# Side-chain preferences of a minibinder against a DUF2591 domain-containing protein

The surface covered by the binder combines short stretches of strand with the loops that join them, and exposes methionines and prolines among polar and acidic side chains. It belongs to a DUF2591 domain-containing protein, and the binder is a helical miniprotein of 65 residues. All structures and binding outcomes described here are computational estimates, and none has been measured.

Target sequence: MSTVEMKTADLIGPALDWAVAVIEGYDLMKHPFRRAFIPNFGYCDYSPSTNWNFGGPLIEKYKLDIGAPMENIPGQWNANTEWGHPMGTPGPTALIAACRAIVREWLGEIVSVPAELISMGGTE

Starting binder sequence: MTRDELRRALAGMVTPEEATPAEVDEIVARFLEDLPHSGFQPTSPSDTLALLGRYARWVIRRLRR

Folding the sequences together gives this model.
């Protein structure tokens, strides 16, 4: 399986969800792709960056600070972990910012992502 | 905004118990160093000050631990 290095700040969609899954201990590259057994939800798609059922618990678990876009910076939500960089992490939605902030803290500024996940919704 | 403008603004947002004048100066200096690499691109003084306030709150919170 080939991988592509990506900046955590550019992660979106399946690549971002996969990176969060790695941190949470779910293997989304097993068959079928993007699905795993998730406690309390069963066998399902794991999409914390777009689904509040999965993303909301992460906000609580990691004690994230979430900030709405500022007056003149539309679409730049801010998220930070308890010990994250003081500038925080931007994202186009609250969940994308939140997931990026978690990935940044646990996996760093650069992540090696399975190439298959890039073509599914890669970058924005 | 200049460093001096940001320093005066932040000094008005905090008490000396929250951050000393030296800490305020350091927070502003680090903010200016970090901002270009942050992915945030404020387009007005009010947005810049809002980012500074948020930045400072996180730094101060960690100093008080």
């Amino acid at each position: 399986m080939s991988t592509v290095e990506m900046k955590t700040a550019d992660l979106i969609g399946p690549a971002l969800d996969w990176a969060v899954a790695v941190i949470e201990g779910y293997d989304l590259m097993k068959h079928p792709f993007r699905r795993a057994f998730i406690p309390n939800f069963g066998y399902c798609d794991y999409s914390p960056s777009t689904n509040w059922n999965f993303g909301g618990p992460l906000i609580e678990k990691y004690k994230l600070d979430i900030g709405a876009p500022m007056e003149n910076i539309p679409g730049q939500w801010n998220a930070n972990t308890e010990w994250g960089h003081p500038m925080g992490t931007p994202g186009p939605t609250a969940l994308i910012a939140a997931c990026r902030a978690i990935v940044r803290e646990w996996l760093g500024e650069i992540v090696s992502v399975p190439a298959e996940l890039i073509s599914m919704g890669g970058t924005e | 905004m200049t460093r001096d403008e940001l320093r005066r603004a932040l000094a008005g947002m905090v008490t000396p118990e929250e951050a000393t004048p030296a800490e305020v100066d350091e927070i502003v200096a680090r903010f200016l160093e970090d901002l270009p690499h942050s992915g945030f691109q404020p387009t007005s003084p009010s947005d810049t000050l809002a980012l500074l306030g948020r930045y400072a709150r996180w730094v101060i919170r960690r100093l008080r631990r």

The binder's second and third helices lie against the target loop bearing His85, Pro86 and Met87, while the connection between them reaches toward target Asn72 and Pro90. Each trial is compared with the parent sequence, the best design up to that point.

## The helices and their connecting loop

The variant combining S38I, Y55F and R61D is predicted to bind worse and is dropped. In the parent, binder Ser38 rests on target Met87, Tyr55 covers target Pro86 and Met87, and Arg61 forms a salt bridge with target Asp65. The variant cannot be placed reliably on the target. Replacing that salt bridge with facing negative charges is a plausible cause, but the mutations are not separated.

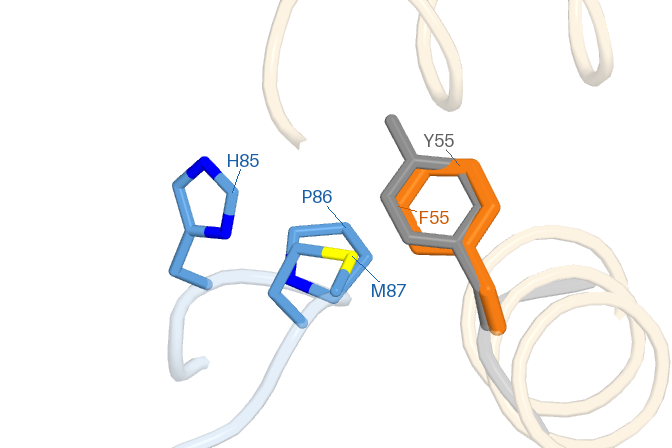
Y55F near target His85, Pro86 and Met87, with the variant laid onto the parent's pose, the old side chain gray, the new one orange and target residues blue. Dashes in these pictures mark polar contacts in a single prediction; the text follows the consensus of the predictions, so the two can differ.

Predicted affinity following G39P increases, and this variant becomes the parent sequence. Binder Gly39, in the connecting loop, only grazes target Gln76 and Pro90, whereas proline sits against Pro90 and makes a backbone hydrogen bond to Gln76. The ring probably adds nonpolar contact while stiffening the loop.

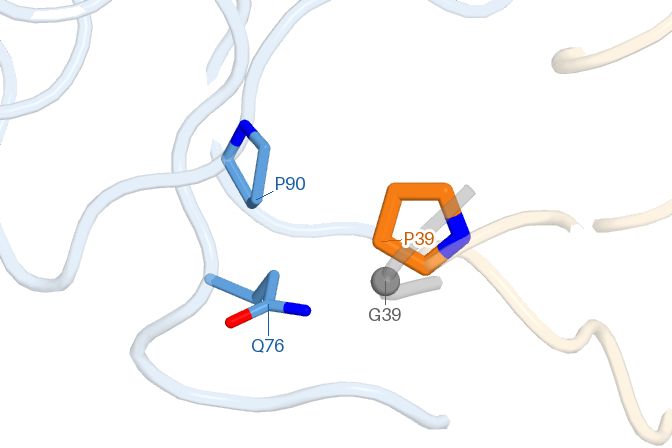
G39P with target Gln76 and Pro90.

Consider F40Q, at the next loop position. Modelled affinity is sharply lowered. Binder Phe40 spans target Gln76, Asn78 and the stretch from Met87 to Pro90, and with glutamine no dependable binding arrangement emerges. A flexible amide seems a poor substitute for the broad aromatic face.

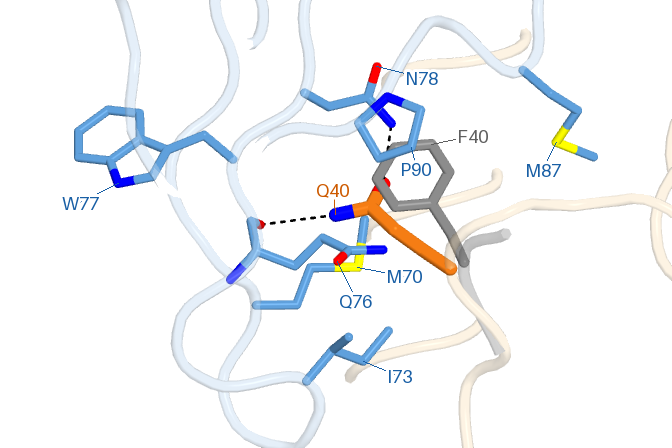
F40Q amid target Gln76, Asn78, Met87 and Pro90.

S44F appears detrimental to predicted binding. Binder Ser44 hydrogen-bonds to target Asn72, while phenylalanine merely leans on it, and the bond from binder Pro39 to target Gln76 also disappears. This polar edge apparently suits a small hydroxyl better than a large ring.

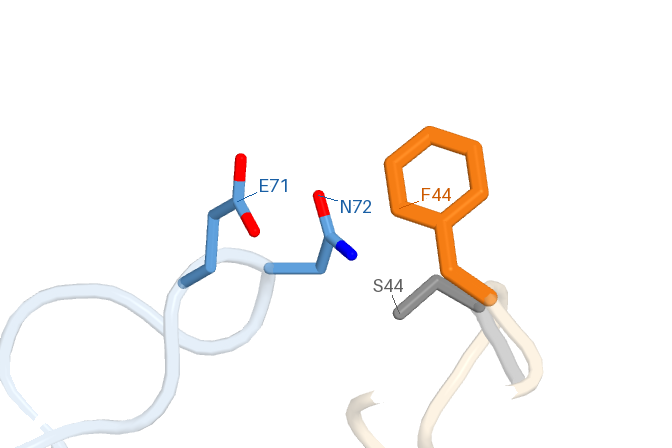
S44F beside target Glu71 and Asn72.

The Q41E variant is expected to bind worse and is set aside. Either side chain at this binder loop position only brushes target Ile73, so direct contacts explain little, although the bond from binder Pro39 to target Gln76 is again lost.

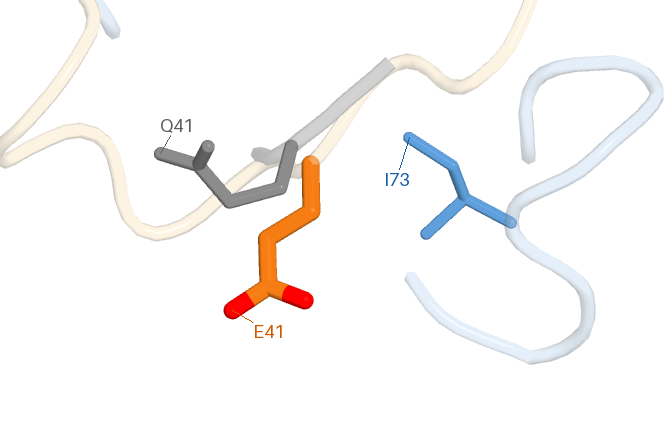
Q41E near target Ile73.

## The helical face over target Met87 and Asp65

Computed affinity following L51K decreases greatly. Binder Leu51, on the third helix, lies against target Met70 and Met87, and the lysine variant finds no convincing fit. Burying a charge between these methionines is probably costly.

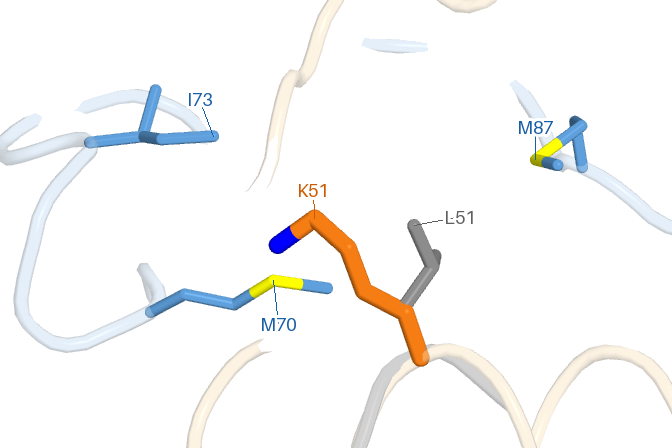
L51K near target Met70, Ile73 and Met87, with the variant laid onto the parent's pose.

Consider D34W together with W58R. Predicted affinity is raised, and both enter the parent sequence. On the binder's second helix, Asp34 touches target His85 and Met87, while Trp34 lies against His85 and hydrogen-bonds to it. On the third helix, Trp58 contacts only target Pro86 in the parent. Arg58 keeps that contact, reaches Asn80, forms a salt bridge with Asp65, and hydrogen-bonds to Asn78 and the backbones of Asp65 and Pro86. A long, positive hydrogen-bond donor seems well matched to this acidic, polar patch, though the gain belongs to the pair. It comes despite loss of the bond from binder Pro39 to target Gln76, which is evidently dispensable.

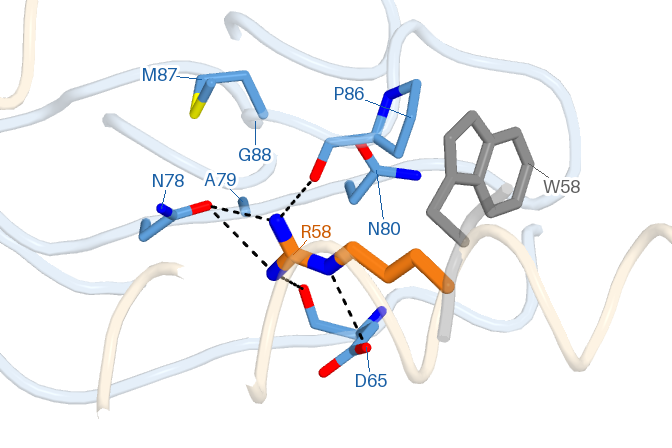
W58R among target Asp65, Asn78, Asn80 and Pro86.

Y55V appears strongly beneficial to modelled binding and is carried forward. Valine, on the binder's third helix, touches target Pro86 and Met87 just as tyrosine does, and binder Trp34 now also reaches Pro86. The smaller side chain may let the helices settle more comfortably around the target loop, but the contacts alone do not explain so large a gain.

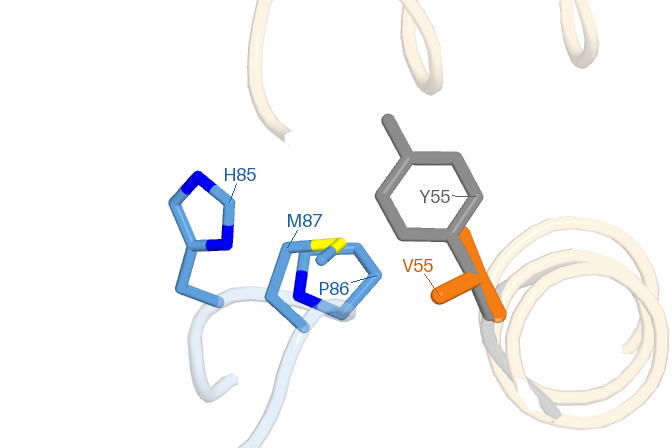
Y55V against target His85, Pro86 and Met87.

The R65Q variant brings essentially no predicted gain or loss, so the parent stands. At the binder's C terminus, glutamine exchanges a salt bridge with target Glu82 for a hydrogen bond and still touches target Trp83. Positive charge seems optional at this edge.

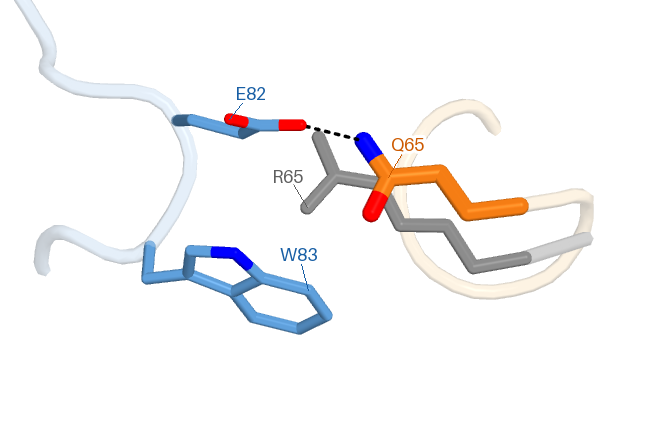
R65Q beside target Glu82 and Trp83.

Expected affinity following P39Y, D47N and R58Q together decreases greatly. Like the proline it replaces, binder Tyr39 contacts target Pro90, and it also reaches target Ala9. Binder Asn47 keeps a hydrogen bond to the backbone of target Glu71 but loses the aspartate's bonds to Asn72. Binder Gln58 remains against target Asp65, Asn80 and Pro86, without the arginine's salt bridge or hydrogen bonds. Binder Arg57 pairs with target Asp65 instead, apparently without compensating. The loss at position 58 is a likely contributor, though it is not isolated.

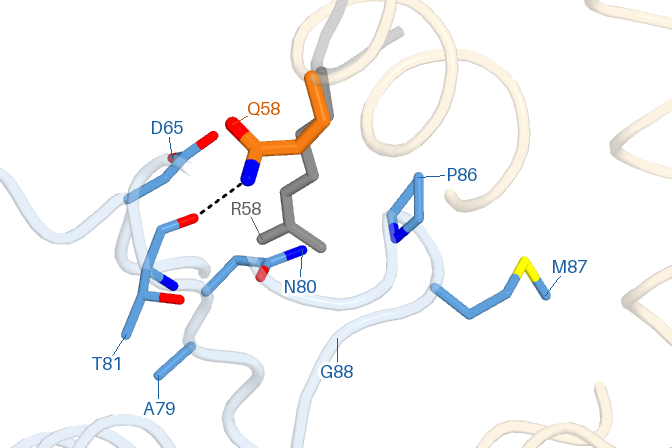
R58Q near target Asp65, Asn80 and Pro86.

## The second helix beside target His85

Consider W34V. Computed affinity is lowered relative to the parent sequence. Binder Trp34 now covers target His85, Pro86 and Met87, while valine retains His85 and Met87 but cannot reach Pro86.

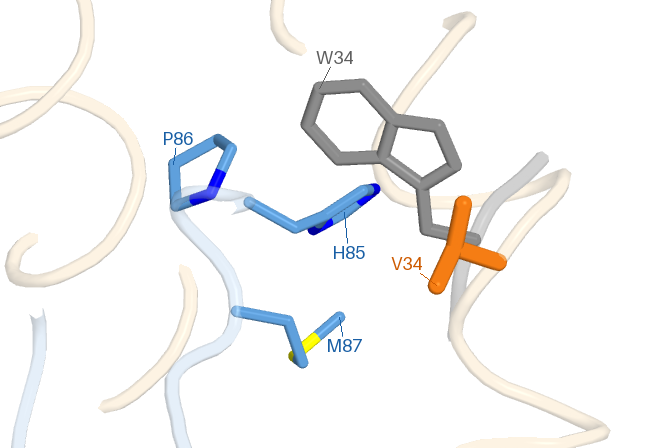
W34V with target His85, Pro86 and Met87.

W34D appears inconsequential for predicted binding, and tryptophan is retained. Aspartate covers even less of the target loop than valine, but hydrogen-bonds to target His85. Binder position 34 may therefore be served by either a broad ring or a polar partner for the histidine, and valine offers neither. The result also suggests that W58R supplied most of the earlier paired gain, although the background has since changed.

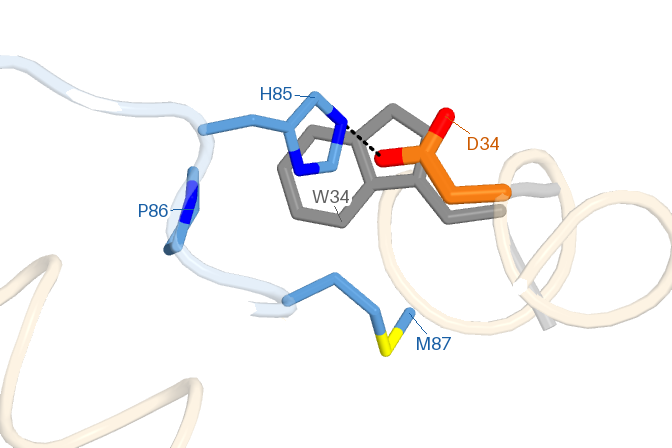
W34D with target His85, Pro86 and Met87.

The variant carrying R30L and W34D is predicted to bind worse and is discarded. Binder Asp34 again bonds to target His85, and since W34D alone makes little difference, the decline points to R30L. Binder Arg30 has no persistent target contact and leucine only skims target Pro86, so the interface offers no clear explanation.

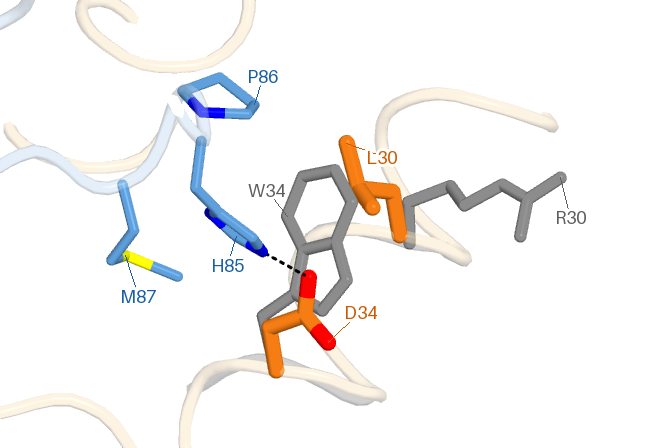
W34D and R30L near target His85, Pro86 and Met87.

## The region around target Met70

Modelled affinity following D47N is maintained, leaving the parent unchanged. Binder Asp47, on the third helix, hydrogen-bonds to target Asn72 and the backbones of Glu71 and Asn72, but lies close to the negative charge of Glu71. Asparagine makes only glancing contact with target Met70 and Glu71, and the bond from binder Ser44 to target Asn72 lapses. Relief of repulsion may offset the lost bonds. The earlier decline involving D47N thus more probably arises from P39Y, R58Q or both.

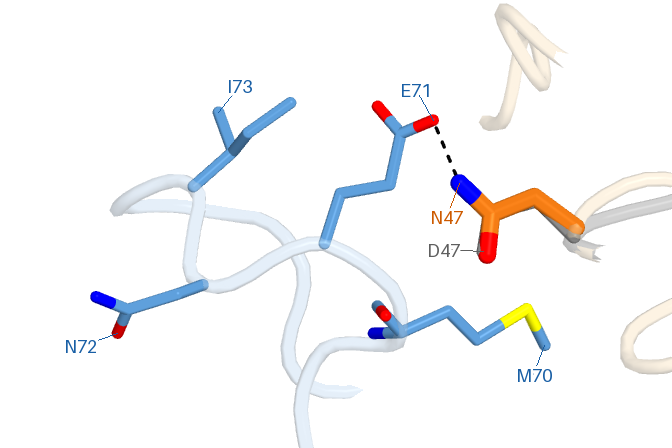
D47N beside target Met70, Glu71 and Asn72.

Consider F40M. Predicted affinity is markedly lowered. Methionine touches target Ile73 and Asn78 but gives up the phenylalanine's contacts with target Gln76 and Met87 through Pro90. Taken with F40Q, this suggests that the site needs the breadth and rigidity of a ring, and that hydrophobicity alone is insufficient.

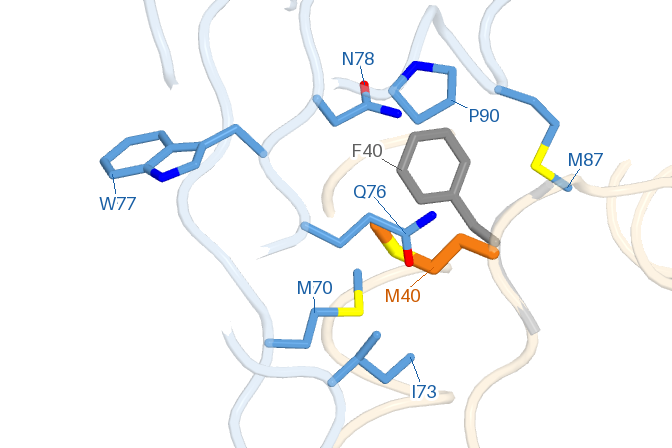
F40M amid target Ile73, Gln76, Asn78, Met87 and Pro90.

A50D, L51Y and V59L together appear beneficial to computed binding, and all are kept. Along the binder's third helix, Asp50 rests on target Met70, which alanine scarcely reaches, and Leu59 preserves valine's contact with target Pro86. Tyr51 retains leucine's contacts with target Met70 and Met87 and adds a hydrogen bond to the Met87 backbone. Unlike lysine, tyrosine offers a polar tip without a charge, which may suit this site, but no mutation can be credited individually.

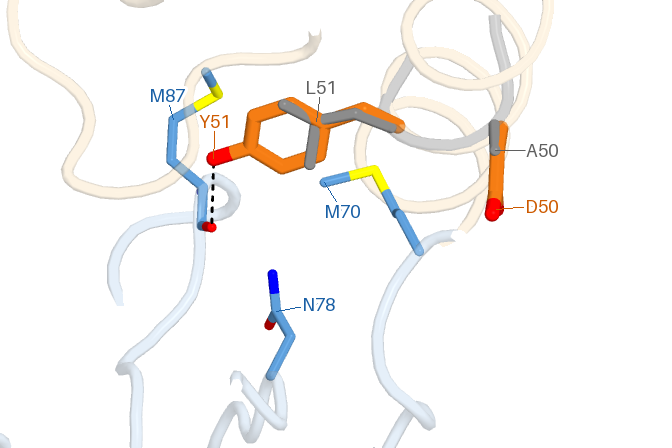
L51Y and A50D near target Met70, Asn78 and Met87.

## The assembled interface

This last variant is the best design overall and is predicted to bind far better than the start, with a confidently modelled interface. It carries D34W, G39P, A50D, L51Y, Y55V, W58R and V59L.

Final binder sequence: MTRDELRRALAGMVTPEEATPAEVDEIVARFLEWLPHSPFQPTSPSDTLDYLGRVARRLIRRLRR

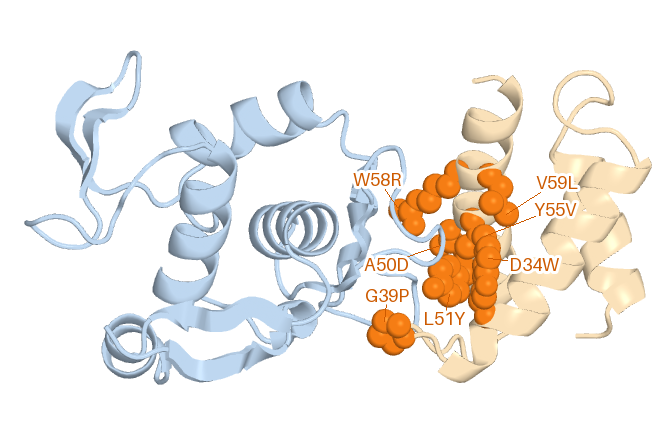
The whole final complex, with the target pale blue, the binder pale orange and side chains that differ from the start as orange spheres.

The predictions favor a largely nonpolar cover over target Met70, Pro86, Met87 and Pro90. In the binder, this means phenylalanine at 40, proline at 39, a compact valine at 55, and a bulky, uncharged leucine or tyrosine at 51. Around that core they favor complementary polar groups: arginine at binder position 58 facing target Asp65 and Asn78, serine at 44 facing target Asn72, and tryptophan or aspartate at 34 beside target His85. Binder positions 47 and 65 tolerate the neutral amides tried.

The predictions most strongly disfavor replacing binder Phe40 with a flexible chain or placing lysine between the target methionines. They also disfavor phenylalanine at binder position 44, valine at 34, glutamate at 41 and leucine at 30. Removing positive charge opposite target Asp65 likewise looks unwise, although that evidence comes only from combined mutations.